Antibody Fv variants against a Desulfovibrionaceae response regulator receiver

Target, the response regulator receiver (residues written without a prefix): MSEKTTVLVVDDEERFASNMVTLLQEHDLAARAVHSGEEALDMLQREDFDVILLDVKMPGLSGIGTLEKLNRMGVDSKVIVLTGHASVDDAVTLLDLGAVDYLLKPSKTHKVLEMIRLAKEGRDLQKQAGK

Starting Fv and first template (heavy chain H: and light chain L:, each numbered sequentially): VH: EVQLVQSGAEVKKPGESLKISCKGSGYSVAGFADGWVRQMPGKGLEWMGDIFLSDSYITYSEKFKVQVTISADKSISTAYLQWSSLKASDTAMYYCARQDIRKNVYPINAFEYWGQGTLVTVSS VL: DIVMTQTPLSLSVTPGQPASISCRSSQSILNSRGKTPLHWYLQKPGQSPQLLIYKVSNRYSGVPDRFSGSGSGTDFTLKISRVEAEDVGVYYCSQLRGLLFTFGQGTKVEIK

Predicted complex (target, then binder):
Amino acid sequence: MSEKTTVLVVDDEERFASNMVTLLQEHDLAARAVHSGEEALDMLQREDFDVILLDVKMPGLSGIGTLEKLNRMGVDSKVIVLTGHASVDDAVTLLDLGAVDYLLKPSKTHKVLEMIRLAKEGRDLQKQAGK
Amino acid sequence: EVQLVQSGAEVKKPGESLKISCKGSGYSVAGFADGWVRQMPGKGLEWMGDIFLSDSYITYSEKFKVQVTISADKSISTAYLQWSSLKASDTAMYYCARQDIRKNVYPINAFEYWGQGTLVTVSS
Amino acid sequence: DIVMTQTPLSLSVTPGQPASISCRSSQSILNSRGKTPLHWYLQKPGQSPQLLIYKVSNRYSGVPDRFSGSGSGTDFTLKISRVEAEDVGVYYCSQLRGLLFTFGQGTKVEIK
């Protein structure tokens, strides 16, 4: 049985999300994609993931709005935000909502993979401490 | 530190409209969900619905979703509860309450903060 | 919707004696993360409700250790080990599964 790190990619740009999933799978991660905040809420009601890569700017339910609802649902997956644009206010808001990191698109492959590894380690430590 | 201040008591007649408010202080709008709770005279608490101030995402109790409208004005950190046509059976105390849904500490996922209540009396 | 049923609906207690309040949900409220969003509130006479216990057994800040919560599945209990005069009021259990919130009917606690 694989103990692969599970990753959900949430991004309305389907080609980017598909390319990210392929990249993560090539590096031995169990990755899947959804293309809206609403789809992410539905998926995370039924399934668990270690790490979520979350786009900020999406039609409908935004990345910030998605993270708010995930928090209300008690989702404890580690959230890494990927965005094509950063603002100081968005970064502060996402950190207050519990995002573990905030990365600009495009990001180098090794940086994304390192952030996922650190996020997974942080989740494992938090689960041990939070019993 | 978080304070919820509700609008004052209301005395209304059946058929009139009403909008009551709940203003928070000392905080940003992101990371909070505000709920409305009804308490009819001598009765228990009934959850009516929630709103996220940041984006006005609303969840209604099935019982109340056609009876009231929940809304917000995030520019003044205020949530609203509104009736288009009041009935005598709307006579109750209405509380607003707030969940802190940020994960920067230990998330509670419960109504931590409560307003003082708004008494609405609907009689002819 | 999930229905929360409290028993008893009224409880008269001699000061210093224990009290126990039961709350039963119509279906499991265990979320997909193995957490149970079952909370207890107290409404003292003439006051707004206040949070007492969250997530089954966690005491909210400032809540005395004579209050404890327990349970799993659909059956939950609030216990007061030694009831004091300040504990008078109506106790409500509640659940938040997904985005939907419900209260129990309340249990009125009075001093004999």

All structures and changes in binding described here were predicted by a computational model, and none was measured.

1. H:F52→R/L:R33→V scored far below the starting design. In the template, the H:F52 ring lay against E68, K69 and R72 on a target helix, while L:R33 formed a salt bridge with D48 and a hydrogen bond to the L44 backbone. The candidate could not be placed reliably on the target, so its contacts were unknown. An arginine beside K69 and R72 may have been repelled, but the effects of the two mutations could not be separated.

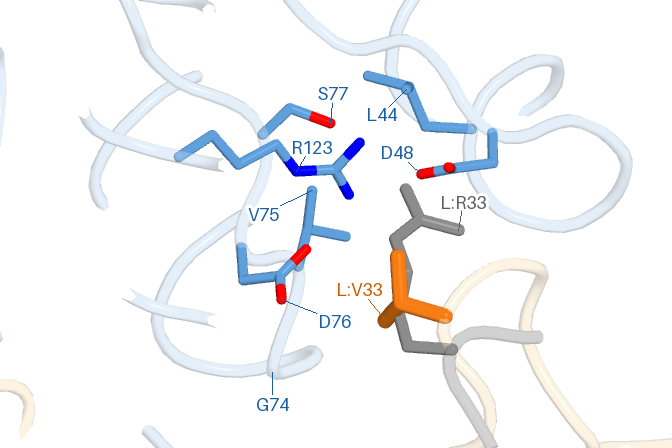
L:R33→V, with the old side chain in gray, the new one in orange and target residues including L44, D48 and V75 in blue. Here and below, any dashes link polar atoms that lie close in one sampled model; the text counts only contacts that most of the models share.

2. H:D55→Q was predicted to weaken binding greatly. This CDR-H2 aspartate had formed a salt bridge with K69, despite sitting near the like-charged E68. The neutral glutamine rested against I64 instead. H:Y57 gained hydrogen bonds to G60 and S62, while H:K103 and H:N109 lost theirs to the backbones of V75 and N71. Pairing with K69 was probably worth more than relief from E68, and the template kept its aspartate.

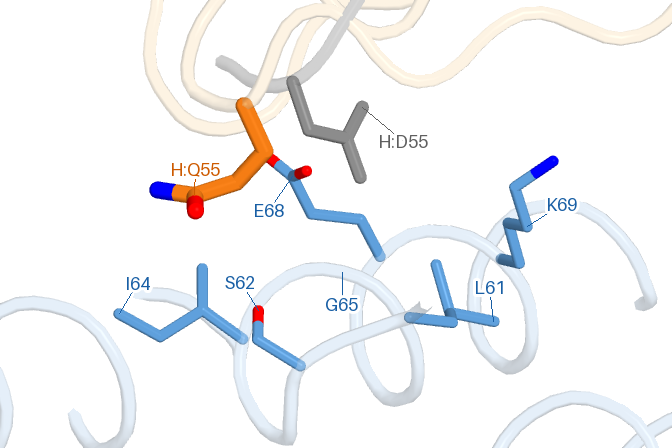
H:D55→Q with target residues including I64, E68 and K69.

3. H:D55→A/L:R33→K underperformed the template in silico by a wide margin. Alanine removed the carboxylate that had paired with K69, whereas lysine kept a positive charge at the position that had faced D48. No dependable model of the complex emerged. The previous candidate made the loss of H:D55 a plausible cause, although the lysine could also have contributed.

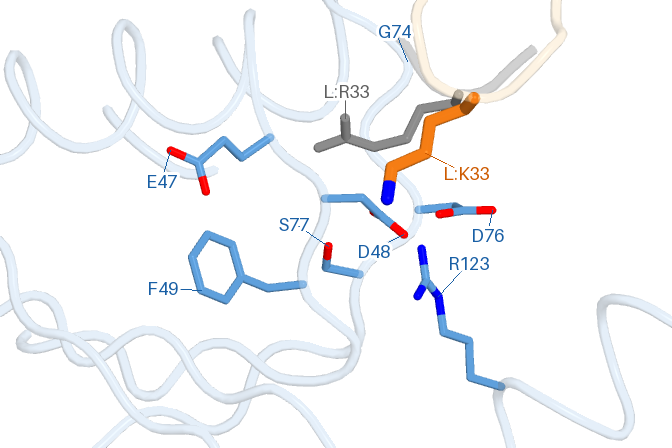
L:R33→K, with the variant overlaid on the earlier design's pose, near target residues D48, D76 and R123.

4. H:F52→W/H:I101→V scored about level with the template and was not carried forward. Tryptophan covered E68, K69 and R72, as phenylalanine had. In CDR-H3, valine retained the isoleucine's contacts with E68 and R72 and its backbone hydrogen bond to N71, and added some packing against N71. Both mutations preserved the character of the side chain, which likely explained why the pair was tolerated.

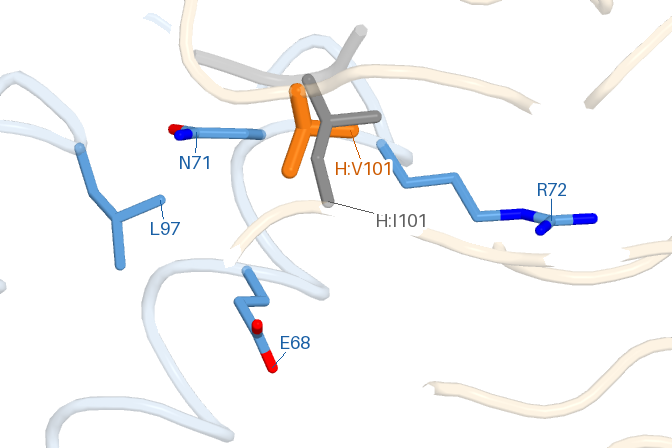
H:I101→V among target residues E68, N71, R72 and L97.

5. H:A30→I/H:F32→V was expected to enhance affinity, and this candidate became the template. In CDR-H1, H:A30 had only grazed E68 and T93, whereas the longer isoleucine settled against T93 and L97. H:F32 had made no lasting contact, and valine just reached E68. Elsewhere, H:K103 lost its hold on N71 and V75. New nonpolar packing at T93 and L97 was a reasonable explanation for the gain, but neither mutation was tested alone.

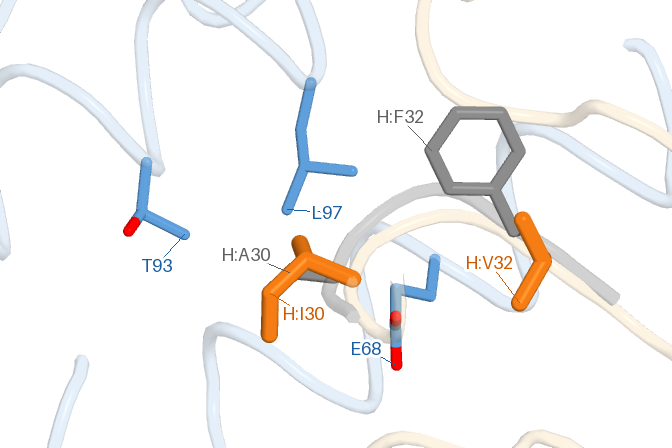
H:A30→I/H:F32→V with target residues E68, T93 and L97.

6. With H:D50→Y, the candidate scored below the new template. The aspartate had formed a salt bridge with R72. Tyrosine still lay against that arginine but offered no countercharge, and the hydrogen bond from H:N109 to the N71 backbone disappeared, along with the contact between L:L99 and K69. At this position, R72 appeared to be better served by an acid than by another ring.

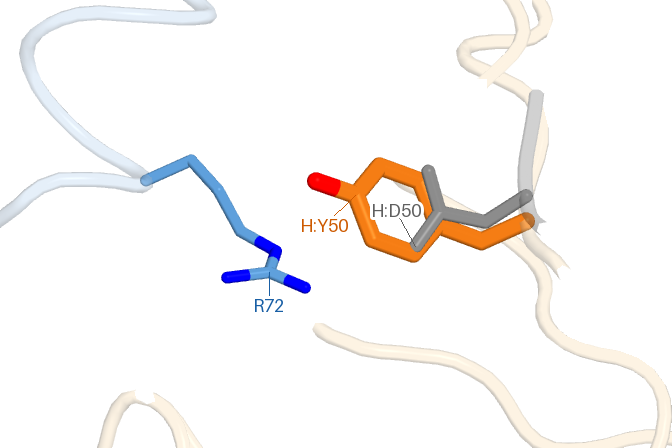
H:D50→Y beside target residue R72.

7. For H:F52→T, the prediction was much weaker binding. Phenylalanine had spanned E68, K69 and R72, but the small threonine reached only K69. H:A33 came into contact with R72 as L:L96 lost touch with it. Long charged side chains have nonpolar stems that a broad ring can cover, and losing that cover probably caused the drop. This also fitted the tolerance of tryptophan in candidate 4.

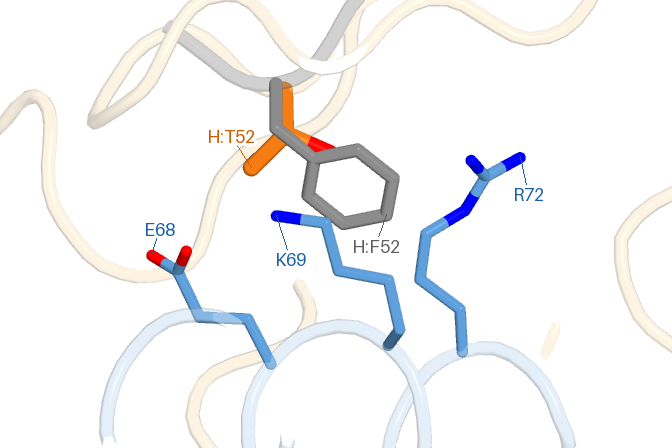
H:F52→T against target residues E68, K69 and R72.

8. H:D55→Q, now made on the template carrying H:I30 and H:V32, again underperformed severely in silico. As before, the salt bridge to K69 gave way to contact with I64. The accompanying losses differed, with H:Y106 leaving K131 and L:R33 no longer resting against D48. The same result on two backgrounds pointed to the missing charge pair as the common cause.

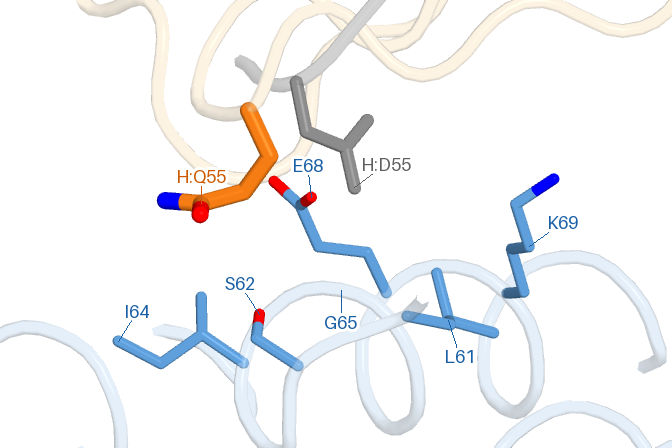
H:D55→Q near target residues L61, I64, E68 and K69.

9. L:R33→S outperformed the template in silico and was carried forward. In that template, the CDR-L1 arginine had lain against D48 and V75 and hydrogen-bonded to the backbones of L44 and G74, without the salt bridge seen in the starting design. Serine instead sat against D76, bonding to both its backbone and its side chain. Nearby, L:N31 gained hydrogen bonds to the backbones of M73 and G74. A small polar residue seemed to let CDR-L1 fit this target loop more closely.

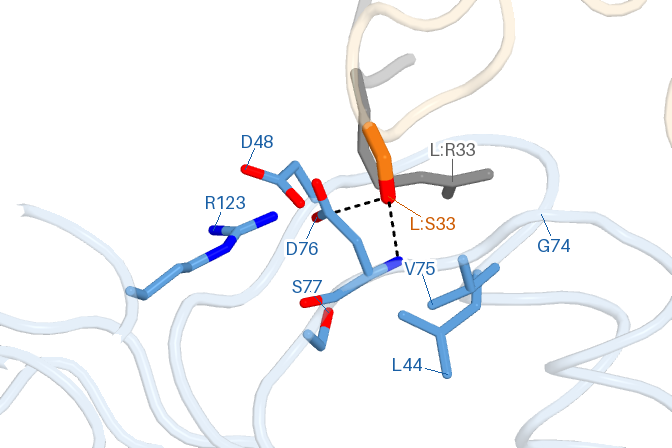
L:R33→S with target residues including D48, G74, V75 and D76.

10. L:P37→L was predicted to strengthen binding and joined the template. Proline had made no consistent contact with the target, and leucine only brushed R72, M73 and G74, while L:K35 gained packing against D76. Such light contacts did not fully explain the gain. Replacing the rigid proline may have helped CDR-L1 position its other residues.

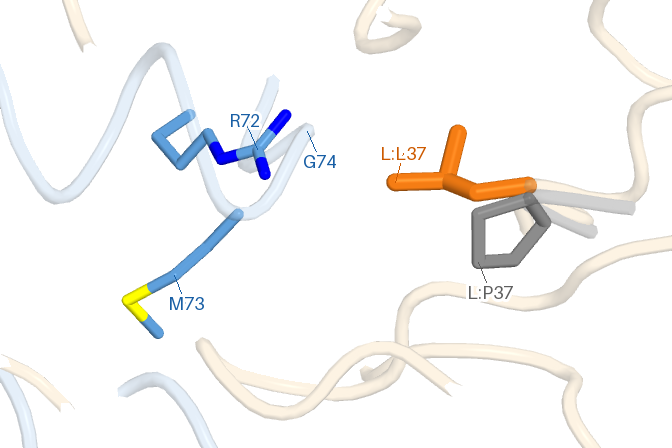
L:P37→L near target residues R72, M73 and G74.

11. L:R97→Q left the expected affinity essentially unchanged, so the template stayed as it was. The CDR-L3 arginine had donated a hydrogen bond to the Q45 backbone, whereas glutamine made only glancing contact with that residue. Neither the bond nor the positive charge appeared to contribute much on balance.

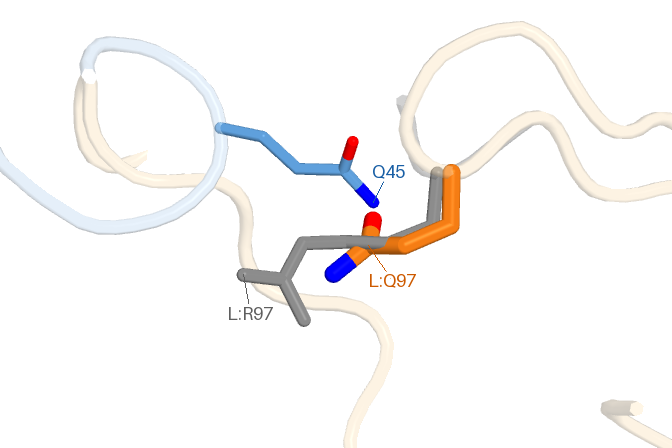
L:R97→Q beside target residue Q45.

12. L:S33→P/L:L37→G was expected to reduce affinity. Neither new residue kept a stable contact, so the serine's hydrogen bonds to D76 and the leucine's light touch on R72, M73 and G74 were gone. L:N31 also lost its bond to G74, and L:S32 let go of L44 and E47. Proline cannot donate a hydrogen bond and glycine adds flexibility, so either or both could have unsettled CDR-L1.

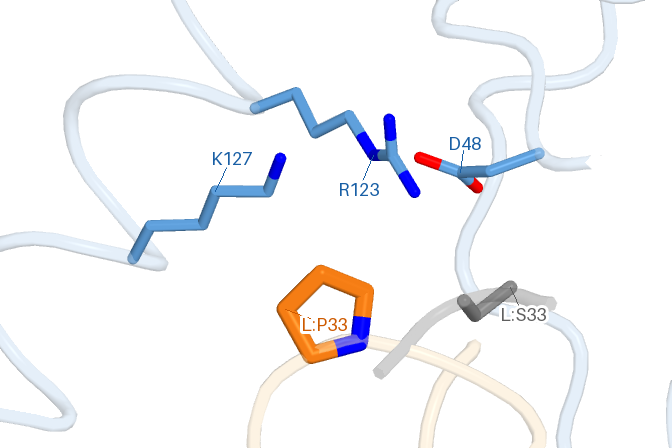
L:S33→P, with the old binder overlaid on the new pose, near target residues D48, R123 and K127.

13. H:F111→Y performed on a par with the template in silico and was not adopted. The CDR-H3 phenylalanine had leaned against R72. Tyrosine hydrogen-bonded to the arginine instead, and H:Q99 lost its own packing there. The new polar contact may simply have offset the packing given up.

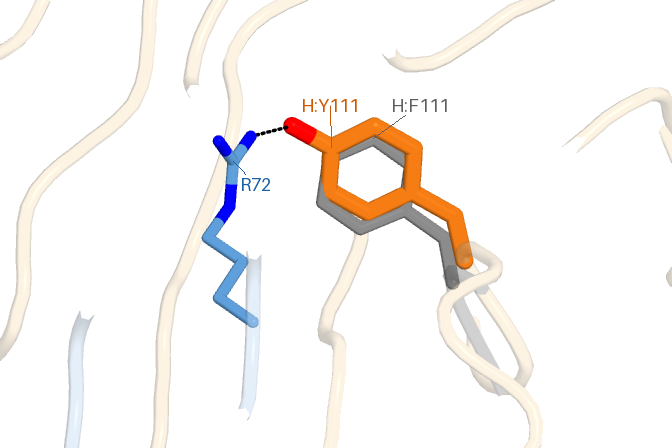
H:F111→Y next to target residue R72.

14. H:D55→W/L:S32→H scored far below the template. Like glutamine before it, tryptophan met I64 and gave up the K69 salt bridge. Histidine exchanged the serine's hydrogen bond to the L44 backbone for bonds to the backbones of Q45 and R46, and lay along R46, E47 and D48. Other contacts appeared, including a hydrogen bond from H:T59 to K69, while L:L99 left R72. The additions apparently could not replace the charge pair, although the histidine's share in the result was unresolved.

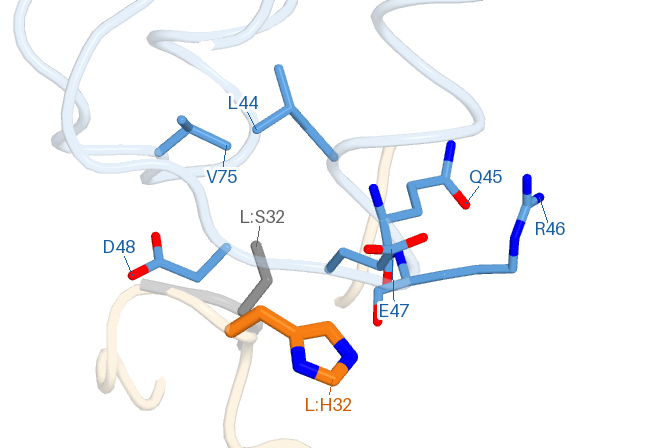
L:S32→H with target residues including L44, Q45, R46, E47 and D48.

15. L:S32→L/L:L37→P was predicted to weaken binding and was set aside. L:L32 lay against Q45, R46 and E47 but lacked the serine's hydrogen bond to L44, and the restored proline had no persistent contact. L:K35 lost both its packing and its salt bridge with D76, while L:L99 left K69 and gained a backbone hydrogen bond to R72. Undoing the mutation of candidate 10 probably cost something, which left the effect of L:L32 uncertain.

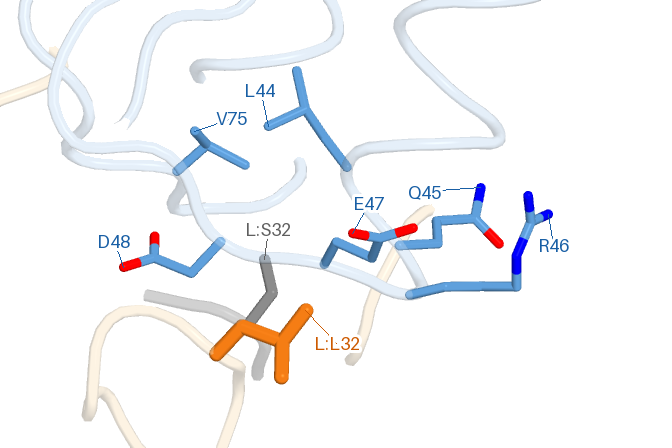
L:S32→L alongside target residues including L44, Q45, R46 and E47.

The best design overall was candidate 10, which carried H:A30→I/H:F32→V/L:R33→S/L:P37→L. It scored far above the starting design, and its interface was predicted with confidence.

Its sequence: VH: EVQLVQSGAEVKKPGESLKISCKGSGYSVIGVADGWVRQMPGKGLEWMGDIFLSDSYITYSEKFKVQVTISADKSISTAYLQWSSLKASDTAMYYCARQDIRKNVYPINAFEYWGQGTLVTVSS VL: DIVMTQTPLSLSVTPGQPASISCRSSQSILNSSGKTLLHWYLQKPGQSPQLLIYKVSNRYSGVPDRFSGSGSGTDFTLKISRVEAEDVGVYYCSQLRGLLFTFGQGTKVEIK

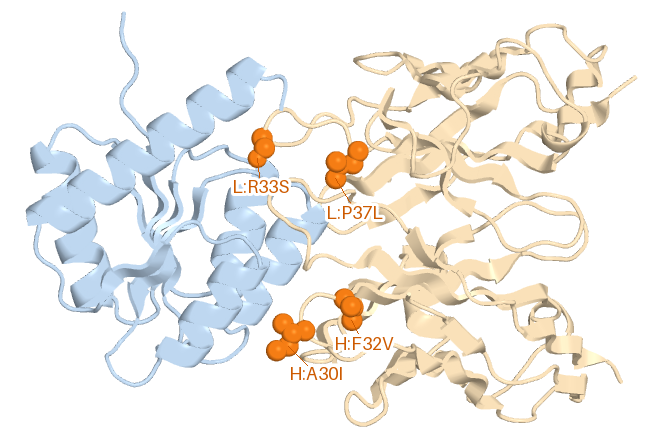
The whole final complex, with the target in pale blue, the binder in pale orange and the side chains that differ from the start as orange spheres.

The predictions favored a binder that surrounded the target helix bearing E68, K69 and R72 with acids and broad nonpolar side chains. Aspartate was preferred at H:55, facing K69, and at H:50, facing R72. H:52 called for an aromatic ring, with phenylalanine retained and tryptophan tolerated in a paired change. H:Q99, H:F111, L:L96 and L:L99 completed the enclosure of R72. Toward T93 and L97, the favored combination was isoleucine at H:30 with valine at H:32.

On the light chain, the predictions favored a CDR-L1 that hydrogen-bonded along the target from M73 to D76. Serine was preferred to arginine at L:33 and leucine to proline at L:37, with L:N31 bonding to the target backbone and L:K35 pairing with D76. Glutamine at L:97 and tyrosine at H:111 made little predicted difference.

The changes to avoid, by these predictions, were removing either acid, even in exchange for new packing, and replacing the H:52 ring with a small side chain. Arginine at H:52, bulkier residues at L:32, valine, lysine or proline at L:33, and glycine at L:37 appeared only in double mutants that underperformed, so the case against each of them was less certain.